Nanobody mutations against a lipocalin-like protein from Echinicola

How does a binder cover a surface where oily and polar groups sit side by side? On this lipocalin-like domain-containing protein from Echinicola, the site spans strands that mix valines with serines, lysine and aspartate, along with nearby loops and a helix. Burying hydrocarbon is generally favorable, but a polar group stripped of water needs a new partner.

Target sequence: MKPLSYIYLLGIALVLFSSCSNGDEEPDAEIGGGGTLTLSGDEAHYTSGKLEVSETAYGRADLTGLEESLVAVSSGISIPKTAGEELVPEGSDLEQQFVVVASEMAISMSIFADGTKRDYVSDVSKAINVTIDQSSKEVTFNDAAVVNADNGSILTLNGTLVW

Starting nanobody sequence: QVQLVESGGGLVQAGGSLRLSCAASGFTISLYINAWYRQAPGKEREWVAAIAPLIGITRYADSVKGRFTISRDNAKNTVYLQMNSLKPEDTAVYYCNVREPKAKGKGDDYWGQGTQVTVSA

A model of the two together, with the target as the first chain:
Amino acid sequence: MKPLSYIYLLGIALVLFSSCSNGDEEPDAEIGGGGTLTLSGDEAHYTSGKLEVSETAYGRADLTGLEESLVAVSSGISIPKTAGEELVPEGSDLEQQFVVVASEMAISMSIFADGTKRDYVSDVSKAINVTIDQSSKEVTFNDAAVVNADNGSILTLNGTLVW
Amino acid sequence: QVQLVESGGGLVQAGGSLRLSCAASGFTISLYINAWYRQAPGKEREWVAAIAPLIGITRYADSVKGRFTISRDNAKNTVYLQMNSLKPEDTAVYYCNVREPKAKGKGDDYWGQGTQVTVSA
Repeated sequence: MKPLSYIYLLGIALVLFSSCSNGDEEPDAEIGGGGTLTLSGDEAHYTSGKLEVSETAYGRADLTGLEESLVAVSSGISIPKTAGEELVPEGSDLEQQFVVVASEMAISMSIFADGTKRDYVSDVSKAINVTIDQSSKEVTFNDAAVVNADNGSILTLNGTLVW
Repeated sequence: QVQLVESGGGLVQAGGSLRLSCAASGFTISLYINAWYRQAPGKEREWVAAIAPLIGITRYADSVKGRFTISRDNAKNTVYLQMNSLKPEDTAVYYCNVREPKAKGKGDDYWGQGTQVTVSA
């Protein structure tokens, strides 16, 4: 049923002009970015209807299981740079924070508010409504729906995140 | 076609450990809610642990917190349940579950055939 095979390409075109500078280099290119998503639905009040993203990372299959996926977090959460580290370690004491992971095949979101973690997931049997544009480095949510895993409440995400 | 195959059950003495595996085929396991349930003889099936799609955030039933750990190996398309400090009351058939969430009611569930765990005093 999945529409297309996963296609991951590393078409690297600019190699020559990077005089390796000064030691540390690796990549702000995969961590950084941001944007704001509008969140609507009965449970949107837990974030005041908005997700203000402080950091994103694209291409972290070690965290998400998919190369073509974006991790986006609120302030107060750091996306691990090292493989093997967890995105939200067990026992973390988070409040008024969120994590979103999105691909064209699924969305997963957790909201930490009011002393409770609420988990939301997309229905993968339906259109996900996420578009990834690798040339502009944008992920666009166009009425992208997620469902509270515990009670079935629906949230809808709109907006564009960059990485 | 979705298939889930559990393995790793067996007989163990109280205080021991077992690691259960649930190998999935026919789909990408990280796109769904993955969970373990168990059913003791004469009792209803009860939820034990779950791991969220993509994000990998875990949740546990109170009776197993601190003793059991659910994890997922995306490269092997496999979910694990590490069970430590086992007690006789952990004796049950353990089932791997994959669920698609739905806005109303439960989404579609897929179940493995189960693996027996027996903890002797």

Every structure and every effect on binding described here comes from computation, not experiment. Residues are numbered sequentially along each chain, not by an antibody scheme. Each variant is built from and compared with the incumbent, the best design so far.

1. What does L31R+A103M do to the starting design? Predicted affinity falls, and neither mutation is kept. The binder's Leu31, in CDR1, rests against target Leu66 and Met105, while its Ala103, in CDR3, only grazes target Val147 and Gly152. The variant cannot be placed reliably. A charge among oily neighbors may be costly, but the two mutations are not separated.

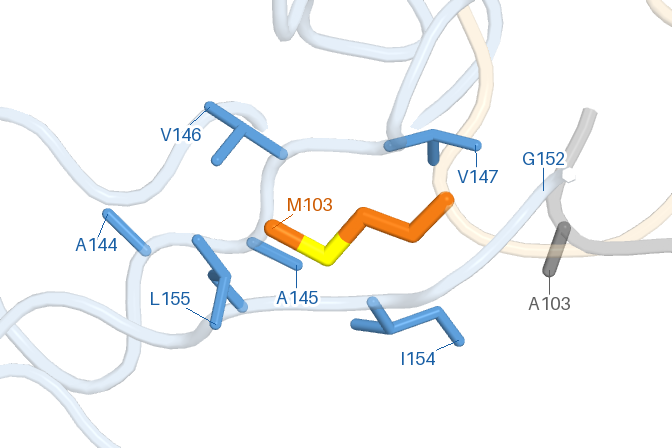
A103M, with the variant laid onto the earlier pose near target Val147, Gly152 and Ile154, shows the old side chain in gray, the new in orange and target residues in blue. Throughout, dashed lines are the polar contacts of just the one model drawn; the description keeps to bonds found in a majority of the models.

2. How does I55P+R99I fare? The modelled interface deteriorates, so the starting design stays. In CDR2, Ile55 lies against target Val99, Val101, Ser108 and Met109, whereas the binder's Arg99 has no steady partner. No dependable pose emerges for the variant. Proline plausibly removes useful hydrophobic bulk and constrains the loop.

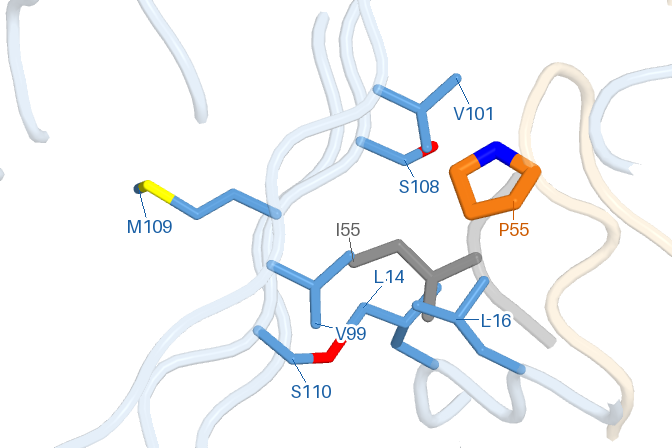
I55P is shown near target Val99, Val101, Ser108 and Met109.

3. What follows from L31F+I33E? Predicted affinity rises sharply, making this variant the incumbent. The pose shifts, and the binder's Phe31 keeps target Leu66 while reaching Val101, Ala106, Ile107, Ser108 and Val121 on the strands. Binder position 33 has no steady contact before or after. The backbone of binder Pro53 switches its hydrogen bond from target Ser108 to Lys117, and binder Thr28 and Tyr32 pick up target Gly65 and Val121, respectively. A broad ring covering the strands is an appealing explanation, though Glu33 may contribute indirectly.

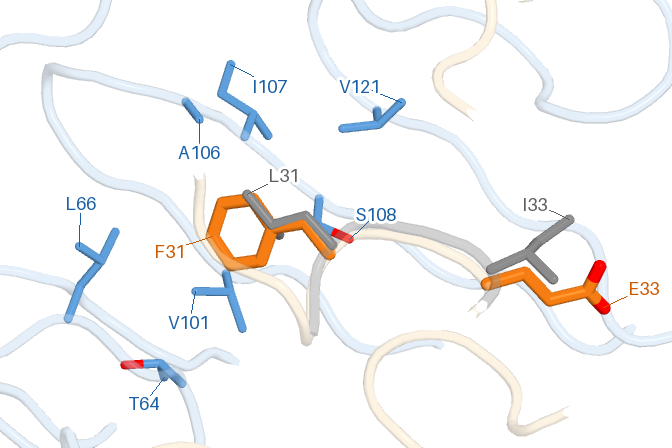
L31F+I33E is shown with the old binder laid onto the new pose, near target Leu66, Val101, Ser108 and Val121.

4. What happens with P53M+I57L in CDR2? Predicted affinity falls steeply, and the incumbent stands. The binder's Pro53 touches target Asp119 and bonds to Lys117; methionine contacts target Ser108, Asp119 and Val121 but lacks that bond. The binder's Ile57 meets target Tyr6, Tyr8 and Lys117, whereas leucine merely brushes target Phe112. Either loss could matter.

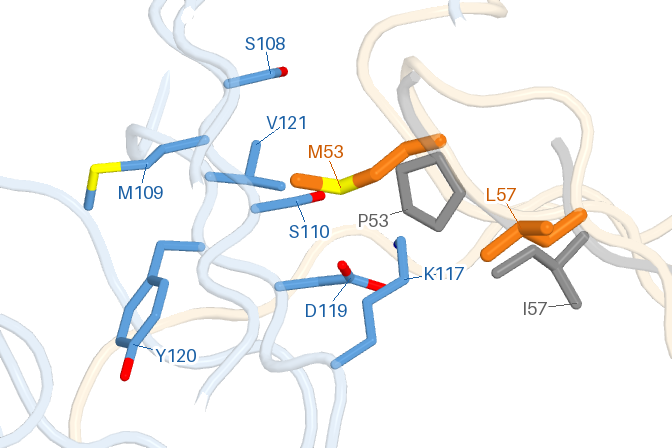
P53M+I57L is shown near target Ser108, Lys117, Asp119 and Val121.

5. Where does T28N+I55L lead? The modelled interface deteriorates greatly, and the pair is dropped. In a different pose, binder Asn28 hydrogen-bonds to the backbone of target Gly65, which threonine simply touches. The incumbent's Ile55 nestles among target Ile77, Leu87, Pro89, Val99 and Phe112, but leucine sits on Val99, Val101 and Ser108. Since the two isomers are similarly oily, branching may matter here, although the mutation at 28 clouds that inference.

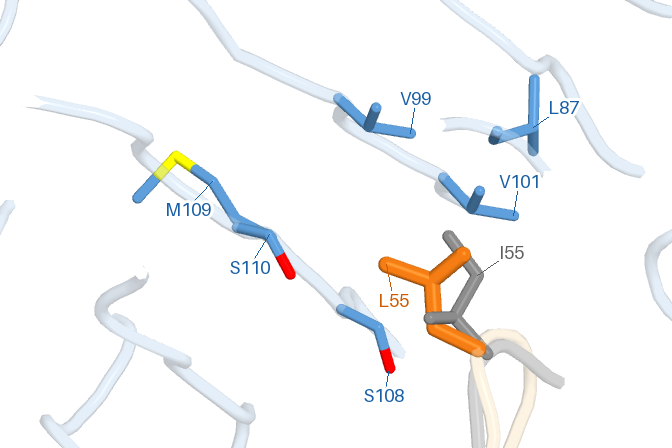
I55L is shown with the old binder laid onto the new pose, near target Leu87, Val99, Val101 and Ser108.

6. What is the effect of A52G? Predicted affinity falls a long way, leaving the incumbent in place. The binder's Ala52, in CDR2, only skims target Lys117, and the glycine variant has no trustworthy pose. So light a contact does not explain the result.

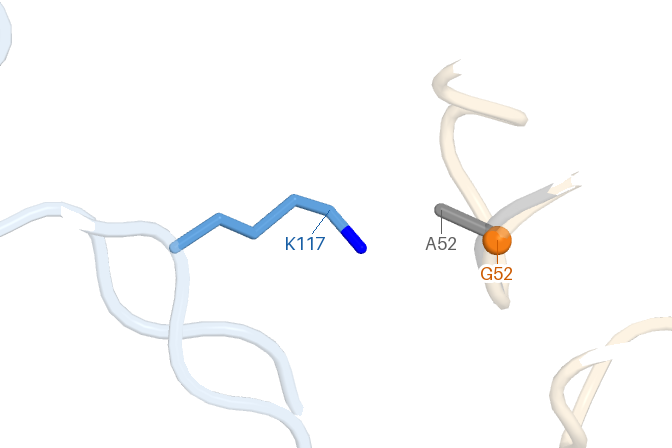
A52G is shown with the variant laid onto the earlier pose, beside target Lys117.

7. How does the design respond to F31W+I55N? Its modelled interface deteriorates severely, and the variant is discarded. The binder's Phe31 covers the target strands around Val101, and its Ile55 occupies the oily patch around target Phe112. Neither replacement can be located with confidence. Tryptophan may be too bulky, asparagine too polar, or both.

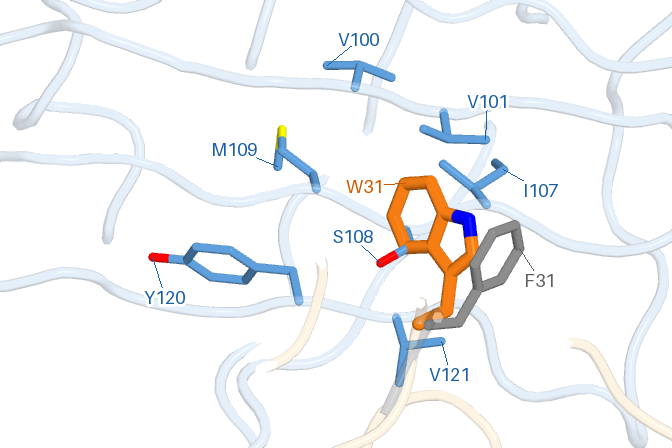
F31W is shown with the variant laid onto the earlier pose, near target Val101, Ile107, Ser108 and Val121.

8. What comes of S30D+L54F? Predicted affinity falls heavily, so the incumbent remains. Binder Ser30 hydrogen-bonds to the backbone of target Thr64, and binder Leu54 fits against target Val99, Val101, Ser108 and Met109. The variant's placement is uncertain. Aspartate cannot donate a hydrogen bond as serine can, and a rigid ring may not fit leucine's space.

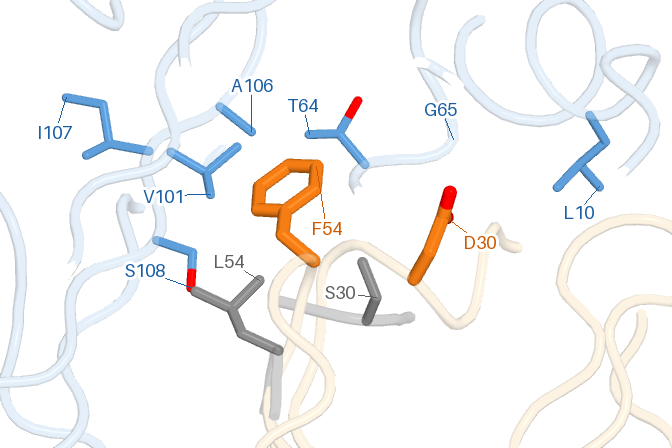
S30D+L54F is shown near target Thr64, Gly65, Val101 and Ser108.

9. What does E100G do in CDR3? The modelled interface deteriorates markedly, and the mutation is not kept. The binder's Glu100 grazes target Val124, while glycine grazes Val121. The pose shifts: binder Arg99 gains a salt bridge to target Asp150, but binder Phe31 and Pro101 both leave target Val121. Glycine may loosen the loop, as the direct contact at stake is tiny.

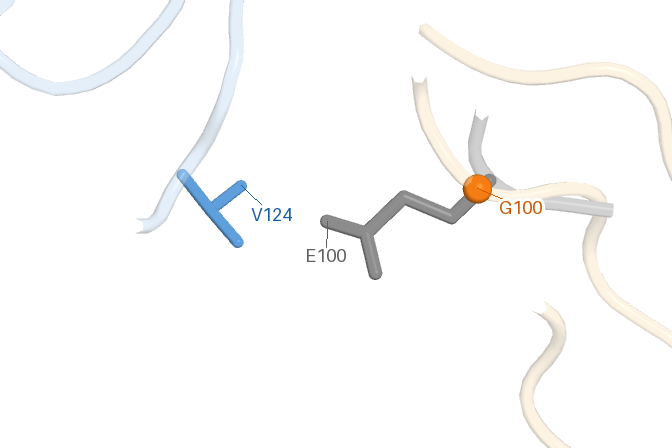
E100G is shown beside target Val124.

10. And what does E100F do at the same position? Predicted affinity rises, and the variant becomes the incumbent. The binder's Phe100 settles against target Val124, which glutamate hardly reaches, and a nonpolar ring plausibly suits that valine better. The contacts are only a partial explanation, since binder Phe31 loses target Leu66 and Val121, and binder Ala103 loses target Val147.

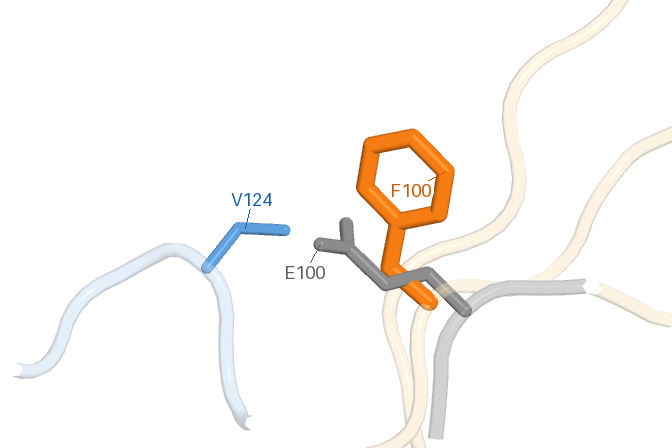
E100F is shown beside target Val124.

11. How does F31G+L54I compare? Predicted affinity falls sharply, and both mutations are set aside. The incumbent's Phe31 covers target Val101, Ala106, Ile107 and Ser108, with a backbone hydrogen bond to Ser108, and its Leu54 shares the same strands. The variant finds no reliable pose. Removing the ring while reshaping its neighbor probably undermines this packing.

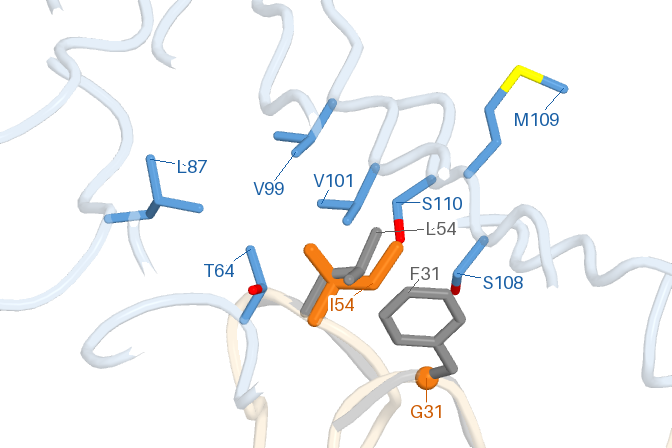
F31G+L54I is shown with the variant laid onto the earlier pose, near target Val99, Val101, Ser108 and Met109.

12. What results from A52G+K104I? The modelled interface improves, and both mutations pass into the incumbent. Binder Ala52 lightly touches target Lys117 and Asp119; glycine brushes only Lys117. In CDR3, Lys104 shares a backbone-to-backbone hydrogen bond with target Gly152, whereas isoleucine has no steady partner. Binder Phe100 also loses target Val124, so the contacts do not explain the gain. Because A52G alone was unfavorable in variant 6, its effect may depend on Phe100 or Ile104, or be outweighed by K104I.

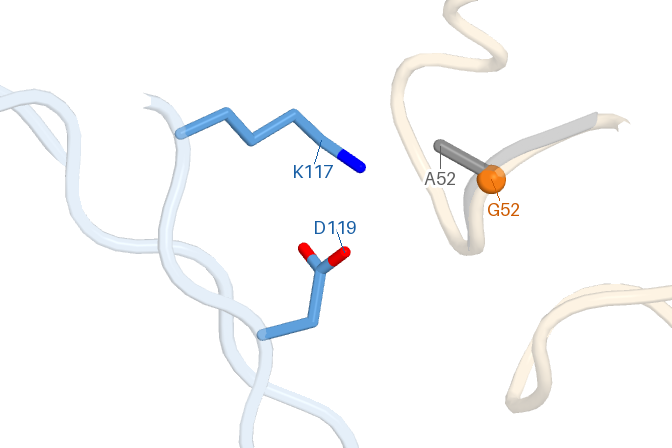
A52G is shown near target Lys117 and Asp119.

13. What is the outcome of T28Q+I55D? Predicted affinity falls steeply, and the incumbent holds. Binder Gln28 keeps target Gly65 and adds Leu66. The binder's Ile55 contacts target Leu87, Pro89, Val99 and Phe112 and bonds through its backbone to Lys117; aspartate instead meets target Val88 and forms a salt bridge with Lys117. The charge pair apparently cannot repay the abandoned hydrophobic patch.

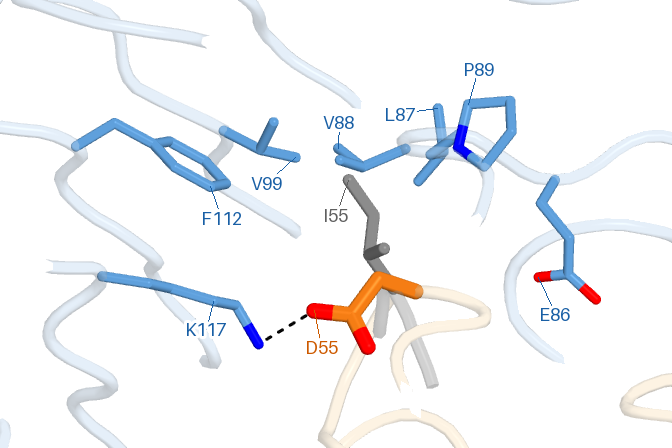
I55D is shown near target Leu87, Val88, Pro89, Phe112 and Lys117.

14. How does I55Y+K102R turn out? The modelled interface deteriorates greatly, so neither mutation carries forward. Binder Tyr55 retains target Phe112 and hydrogen-bonds to Lys117, but trades Leu87, Pro89 and Val99 for Val88 and Ser110. Binder Arg102 rests on target Asp123 and bonds to Ser125, where lysine makes only glancing contacts. Meanwhile, binder Phe31 and Pro53 lose their backbone hydrogen bonds, suggesting that the new contacts come at the expense of the central fit.

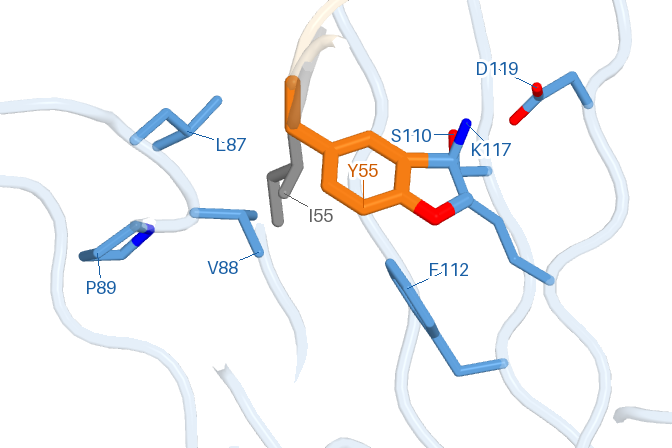
I55Y is shown near target Val88, Ser110, Phe112 and Lys117.

15. What does L54N+A103K bring? Predicted affinity falls, and the incumbent is unchanged. Binder Asn54 hydrogen-bonds to target Ser108 and Ser110 but gives up leucine's contacts with Val101 and Met109. Binder Ala103 touches target Ile154, while lysine finds no lasting partner. The backbone bond from binder Ile55 to target Lys117 also disappears. The new hydrogen bonds may do little more than replace bonds to water.

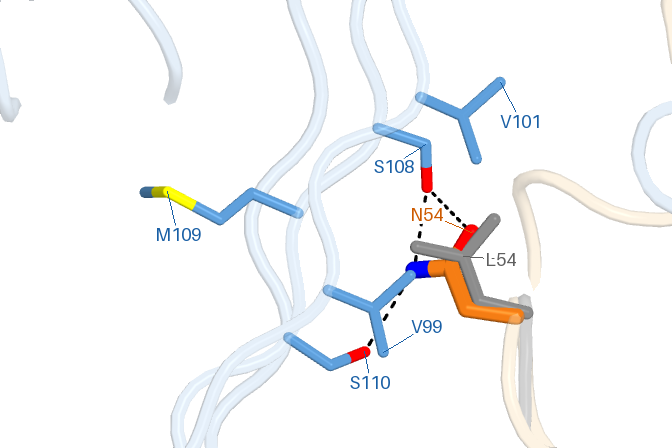
L54N is shown near target Val99, Val101, Ser108 and Ser110.

16. What does F31G do by itself? The modelled interface deteriorates, and phenylalanine stays. In a different pose, binder Gly31 only skims target Leu66, Met105 and Ala106, without the ring's strand packing or the backbone bond to target Ser108. This single mutation shows that Phe31 contributes to predicted affinity. The fall is smaller than in variant 11, though the two have different parents.

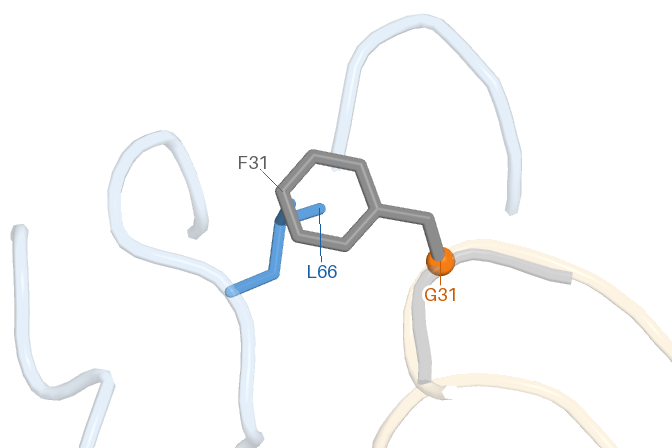
F31G is shown with the old binder laid onto the new pose, beside target Leu66.

The best design overall is variant 12, which carries L31F+I33E+A52G+E100F+K104I. Its predicted affinity is far above that of the start, and its interface is modelled with confidence.

Final sequence: QVQLVESGGGLVQAGGSLRLSCAASGFTISFYENAWYRQAPGKEREWVAAIGPLIGITRYADSVKGRFTISRDNAKNTVYLQMNSLKPEDTAVYYCNVRFPKAIGKGDDYWGQGTQVTVSA

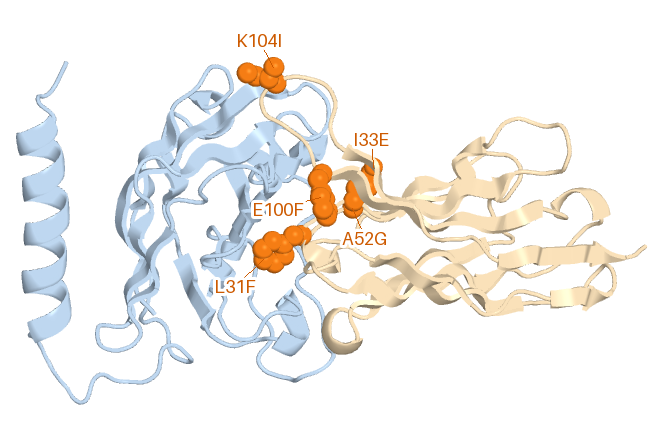
The whole final complex is shown with the target in pale blue, the binder in pale orange and side chains that differ from the start as orange spheres.

What, then, does this target want from a binder? The predictions favor a closely fitted hydrophobic core from CDR1 and CDR2: phenylalanine at 31 over target Val101 and Ala106 to Ser108, leucine at 54 against target Val99, Val101 and Met109, and isoleucine at 55 among target Leu87, Pro89, Val99 and Phe112. Hydrogen bonds frame this core, linking binder Ser30 to the backbone of target Thr64, the backbone of binder Phe31 to target Ser108, and the backbones of binder Pro53 and Ile55 to target Lys117. At binder position 100, phenylalanine is favored over glutamate, while Glu33, Gly52 and Ile104 have support only in combinations.

The predictions argue against glycine at binder positions 31 and 100. On the evidence of paired mutations, they also discourage replacing Pro53 or making positions 54 and 55 polar, bulkier or differently branched, even where that offers a new hydrogen bond or salt bridge.